A phenylalanine on a loop of the target, an NTF2 fold immunity protein from Pasteurella, marks this binding site. With a histidine and a tryptophan it forms an aromatic patch, and the site continues across a cysteine-bearing loop to helices carrying several arginines.

The target sequence: MENNETETVALITNKLIAFINEMNKWELKNRAISDELSSKEDLTDDDIEKSREVRRNGLEAIYSKYCTERILKLKSGRMVSLMCSTPPEYAIDTQPIEKIERINKNKYHIYTNQLDGFKHNFRYTIVFKKGEWRFDKKEWFGEEKWESMSL

The starting design, a 94-residue helical minibinder: MSLVEQILEHMRDKAKEFVAKATDKVKKNFVKVLKDVLLLAKGELPEDKVDKVTDTFGFYVGLSENHFQHLVNRGREEFIELLKELIEYVEESI

Structure prediction before any mutation:
Amino acid sequence: MENNETETVALITNKLIAFINEMNKWELKNRAISDELSSKEDLTDDDIEKSREVRRNGLEAIYSKYCTERILKLKSGRMVSLMCSTPPEYAIDTQPIEKIERINKNKYHIYTNQLDGFKHNFRYTIVFKKGEWRFDKKEWFGEEKWESMSL
Amino acid sequence: MSLVEQILEHMRDKAKEFVAKATDKVKKNFVKVLKDVLLLAKGELPEDKVDKVTDTFGFYVGLSENHFQHLVNRGREEFIELLKELIEYVEESI
């Protein structure tokens, strides 16, 4: 039990770090695309639509790798809006893990503190499904309670 | 400073950064987007336009979905006033 739980905590920690780093890259790429489009002398609707497809495909690849099928198929939130923060909402250097809580053998909560930009307390839910750990929920602590947010 | 106030200041700062970099063609597009976001905040934007308008807005100002929704839900009147201010600011820069 002790070695299995220690190994699981290490695995889900590494999964969160990898997810945060991939999301950071996606956010930085979005900023680069936005900067390029903003400088165009002749911006077209086609330019905007092509940029959306690039951004959507990038996000889908990350969600497909790290998130549950439920998250990948959402009809709301970041899968639809493609919105991202500047500076990045995801940055490993400024979002340390504060604690990891086992809910049961197939479900953990991971708590992080975003220390730069908009300061938030986040809670990630990671679940074991079909032989692997995948993120299923992200929340922030609002004024009085944990509130759902987009991964 | 409340989260609403922080988001409003973020938007003001990012709009200024955007205007400093953008061509006049892109600024005109941004004004159109800002006007649509103003309609959205008033509950007057057609539902089938909401996703594209919010995507384009957040794309230009570097705001996450979660902060955008928080602003709409908790600071709607302040958001409307800022949007009017930004529309004038960007129009004057063209």

All structures and binding effects described here are inferred by computation rather than measured.

At the start, binder helices 1 and 4 cover the target's F118, H120 and W140. Helix 3 lies against the target's helices, and the loop after it pairs backbone to backbone with target C84 and T86.

Round 1 makes L63A in that binder loop, where the leucine provides the backbone hydrogen bond to target C84. Predicted affinity is lower. Alanine only grazes target M83, C84 and S85, and the bond is gone. The larger side chain may help hold the loop in shape, and it stays.

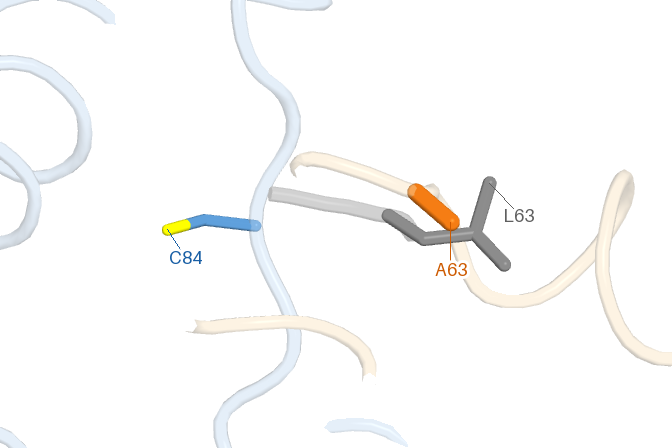
L63A beside target C84, with the old side chain in gray, the new one in orange and the target in blue. Here and below, any dashes link polar atoms that lie close in one sampled model; the text counts only contacts that most of the models share.

Round 2 tries N66G in helix 4. The asparagine rests against target W140 and M149 and hydrogen-bonds to the backbone of S150. The variant has lower predicted affinity and is dropped. Glycine scarcely reaches W140, so it probably leaves that surface uncovered, and it may also loosen the helix.

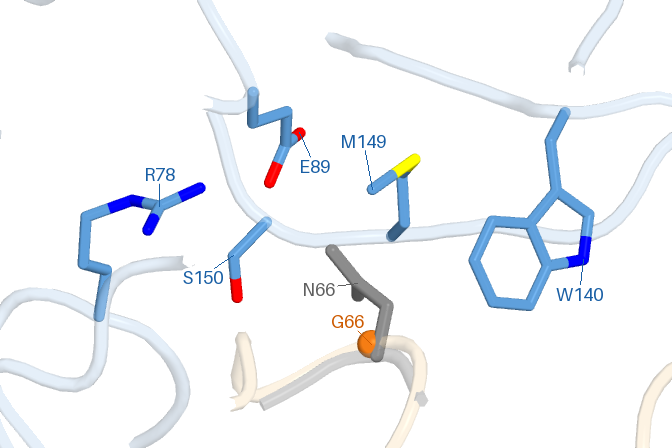
N66G near target W140, M149 and S150.

Round 3 combines T56D/N66I, replacing the same asparagine and a helix 3 threonine with no stable target contact. Predicted affinity is about the same, and neither substitution is kept. D56 just brushes target R52, while I66 lies against H120, W140 and M149. Nonpolar packing may stand in for the asparagine's hydrogen bond, though the two effects cannot be separated.

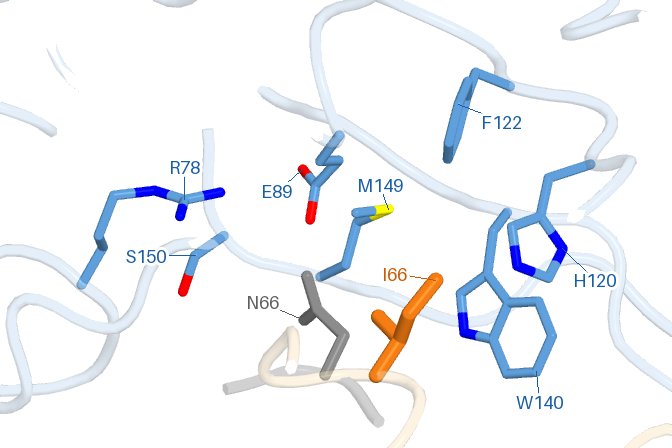
N66I with target H120, W140 and M149.

Round 4 brings D55E/S64R. In helix 3, D55 contacts target S81 and forms salt bridges with R52 and R55; in the binder loop, S64 skims target M83, C84, S85 and E89. Predicted affinity is higher, making this the best design so far. E55 keeps both bridges and also reaches target L82. R64 forms a salt bridge with target E89 and hydrogen-bonds to S150, but sits near the positive R78 and K138. This round alone cannot apportion the credit.

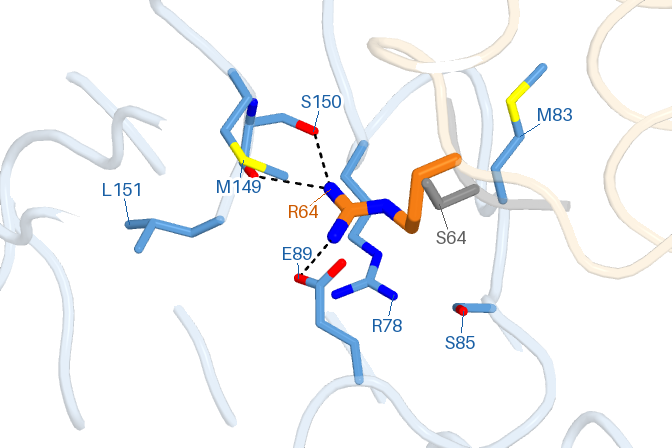
S64R among target R78, S85, E89 and S150.

On that background, round 5 tests N66V, where the asparagine lies against target W140 and M149. There is little change in predicted affinity, so N66 remains. Valine touches the same pair, suggesting that covering them matters more than having an amide.

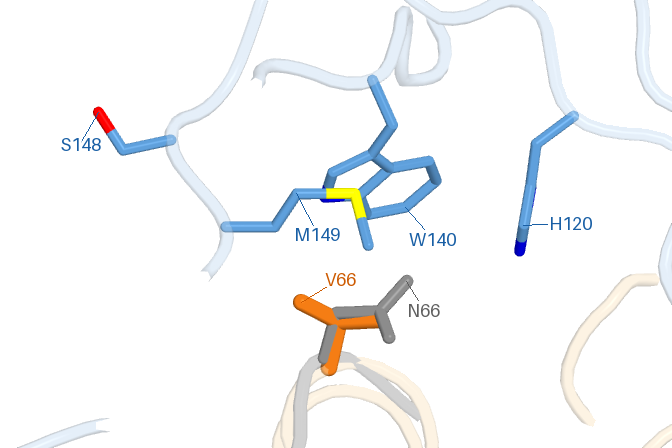
N66V next to target W140 and M149.

Round 6 makes R64S, removing the arginine that links to target E89 and S150. Predicted affinity comes out higher, and the serine is carried forward. It sits against target C84 and hydrogen-bonds to E89. The arginine's contacts probably fail to repay the cost of putting a bulky cation near target R78 and K138. The best design so far now differs from the start only by D55E, which therefore accounts for the earlier gain, perhaps because the longer acid meets the target arginines more comfortably.

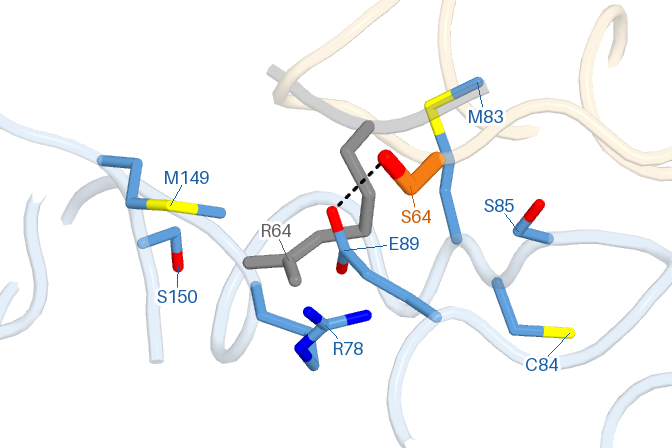
R64S with target R78, C84, E89 and S150.

Round 7 moves to helix 1 with F18N, at a phenylalanine that now only grazes target S38. Predicted affinity holds roughly level. Asparagine finds no lasting target contact, consistent with a peripheral position, and F18 is retained.

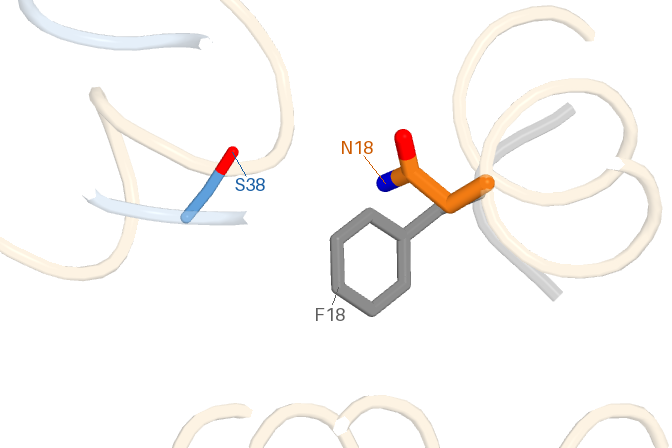
F18N near target S38.

In round 8, G62T replaces the loop glycine whose backbone pairs with target T86. This leaves predicted affinity essentially unchanged. Threonine leans on T86 and hydrogen-bonds to both its side chain and its backbone, apparently trading one attachment for a comparable one. The glycine stays.

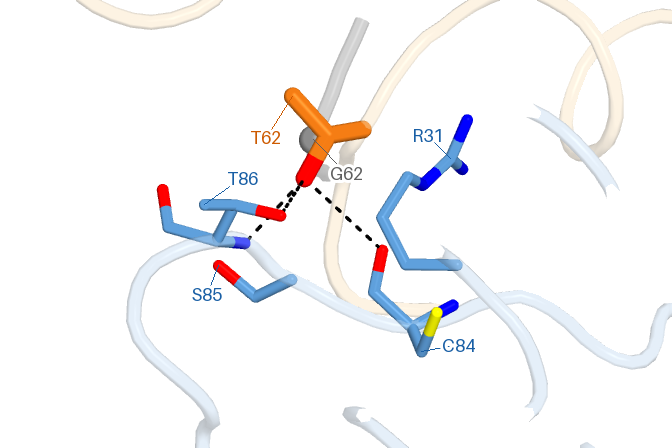
G62T alongside target C84, S85 and T86.

Round 9 places E65P at the beginning of helix 4, where the glutamate touches target G77 and M83 and hydrogen-bonds to S81. The result is higher predicted affinity, and P65 joins E55 in the best design so far. Proline gives up the hydrogen bond and settles against target G77, R78 and M83. It is well suited to a helix's first turn, so it may stiffen this junction while offering the methionine a nonpolar ring.

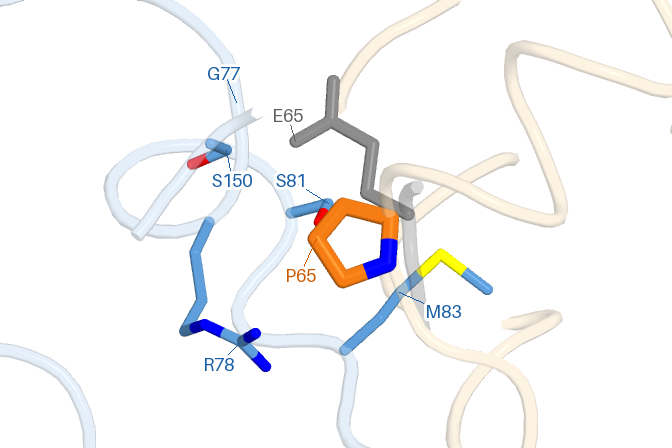
E65P with target G77, R78, S81 and M83.

Round 10 tries F59L in helix 3. The phenylalanine nestles among target S34, L37, I48 and R55, with backbone hydrogen bonds to R31 and S38. Predicted affinity is similar, and F59 is kept. Leucine preserves all of these except the R55 contact, so an aromatic ring seems dispensable.

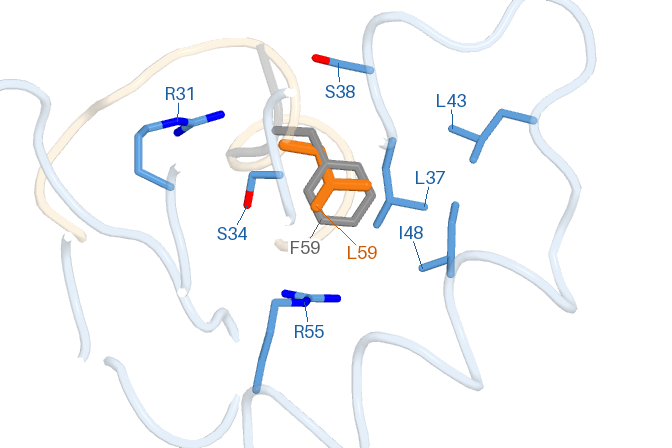
F59L among target S34, L37, I48 and R55.

Round 11 pairs Q6V/N66Y. In helix 1, Q6 touches target F118, while N66 meets target W140, M149 and S150. The pair makes no clear difference to predicted affinity and is set aside. Valine still contacts F118, and tyrosine covers W140 and M149 while hydrogen-bonding to target W140 and E147. This again suggests that position 66 accepts varied side chains that cover the tryptophan and methionine.

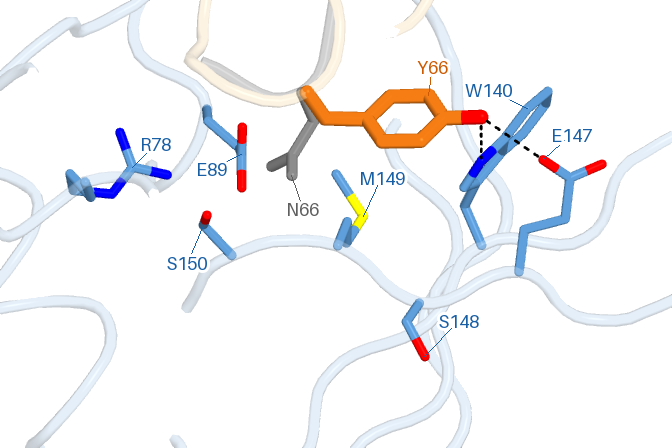
N66Y beside target W140, E147 and M149.

Round 12 makes Y60I, at a helix 3 tyrosine resting on target S38. Predicted affinity is much lower, so the tyrosine remains. Isoleucine hardly reaches S38, and hydrogen bonds disappear between binder N29 and target K40 and E41, and between binder G58 and target R31. The direct contact seems too modest to explain such a drop; the ring may also brace helices 2 and 3.

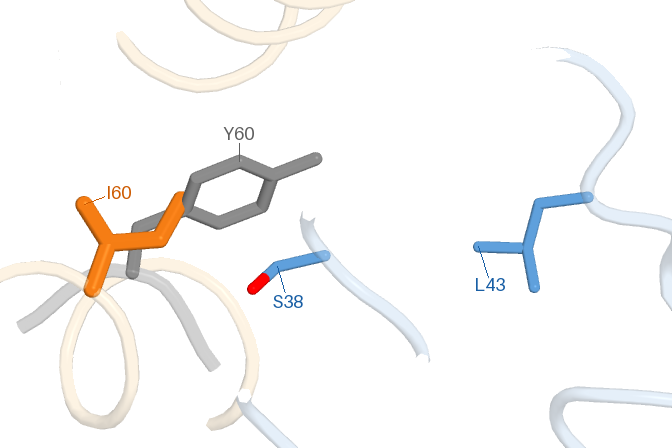
Y60I near target S38 and L43.

Round 13 tests L63Y, where the leucine now touches target F118 as well as pairing with the backbone of C84. The variant is rejected, with far lower predicted affinity. Tyrosine keeps the backbone bond but loses F118, and binder D51 and E55 lose their packing against target V80 and R52, respectively. Taken with the alanine result, this points to a need for leucine's size and shape, which the backbone bond alone cannot replace.

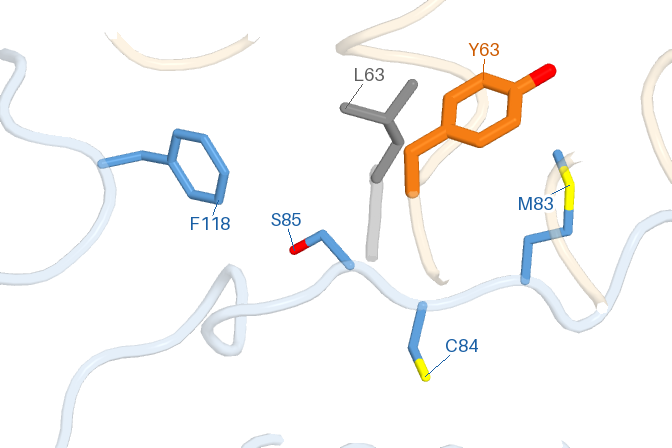
L63Y with target M83, C84, S85 and F118.

Round 14 introduces L3F in helix 1, where the leucine lies against target H120 and W140. Predicted affinity barely moves, and L3 is retained. The ring adds target F118, but binder Q6 loses that residue and binder H67 loses its packing with target H120, so the changes may cancel.

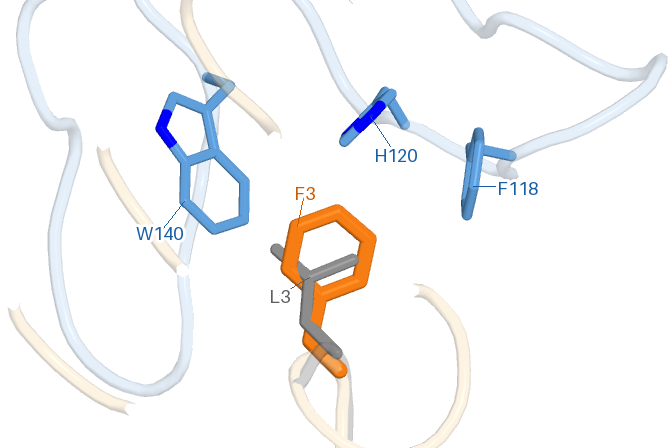
L3F at target F118, H120 and W140.

In round 15, F59D replaces the ring seated among target S34, L37, I48 and R55. Predicted affinity is lower, and the substitution is discarded. Aspartate hydrogen-bonds to S34 and forms a salt bridge with R55, but leaves L37 and I48, while binder E55 loses its own bridge to target R55. The likely cost is surrendering hydrophobic contact for a charge pair that merely displaces another.

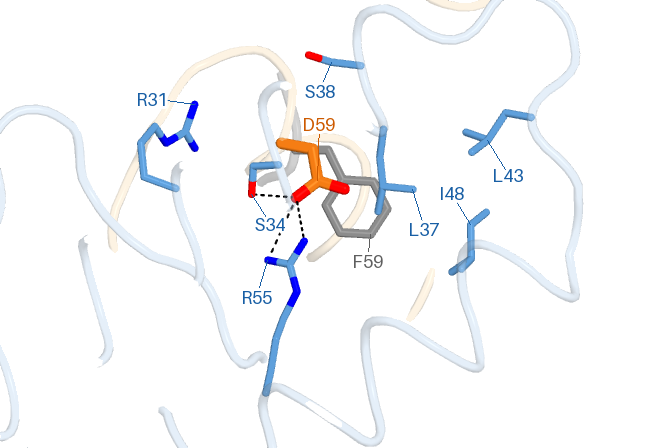
F59D with target S34, L37, I48 and R55.

Round 16 tries F59W on that same phenylalanine, with its contacts to target S34, L37, I48 and R55. Predicted affinity is comparable, so F59 stays. Tryptophan holds the first three and exchanges R55 for target L43. Across leucine, aspartate and tryptophan, hydrophobic character appears to matter more here than exact size.

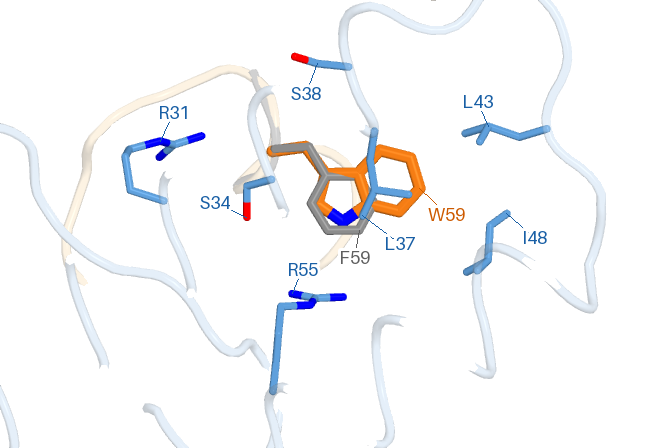
F59W among target S34, L37, L43 and I48.

The best design overall carries D55E/E65P. Its predicted affinity is much higher than that of the start, and its interface is modelled with confidence.

Its sequence: MSLVEQILEHMRDKAKEFVAKATDKVKKNFVKVLKDVLLLAKGELPEDKVDKVTETFGFYVGLSPNHFQHLVNRGREEFIELLKELIEYVEESI

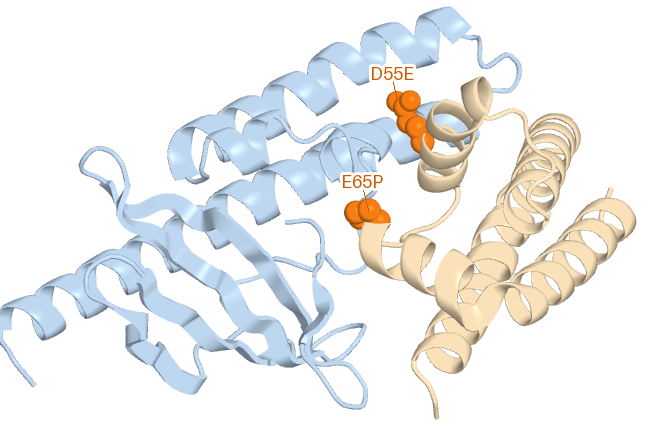
The whole final complex, with the target in pale blue, the binder in pale orange and the D55E and E65P side chains as orange spheres.

Against this target, the predictions favor a binder whose helix 3 offers glutamate at 55 to target R52 and R55, a sizeable hydrophobic residue at 59 to target L37 and I48, and tyrosine at 60 beside target S38. In the following loop, whose backbone pairs with target C84 and T86, they favor leucine at 63 and a small serine at 64. Helix 4 does best opening with proline at 65 against target M83, followed by a side chain at 66, polar or nonpolar, that covers target W140 and M149. Binder positions 3, 18 and 62 tolerate the substitutions tried, with no predicted benefit even where contacts are added.

The predictions argue most strongly against isoleucine at binder position 60 and tyrosine at 63. They also disfavor shrinking 63 to alanine, stripping 66 to glycine, putting an acid in the hydrophobic seat at 59, and placing an arginine at 64 beside the target's own positive charges.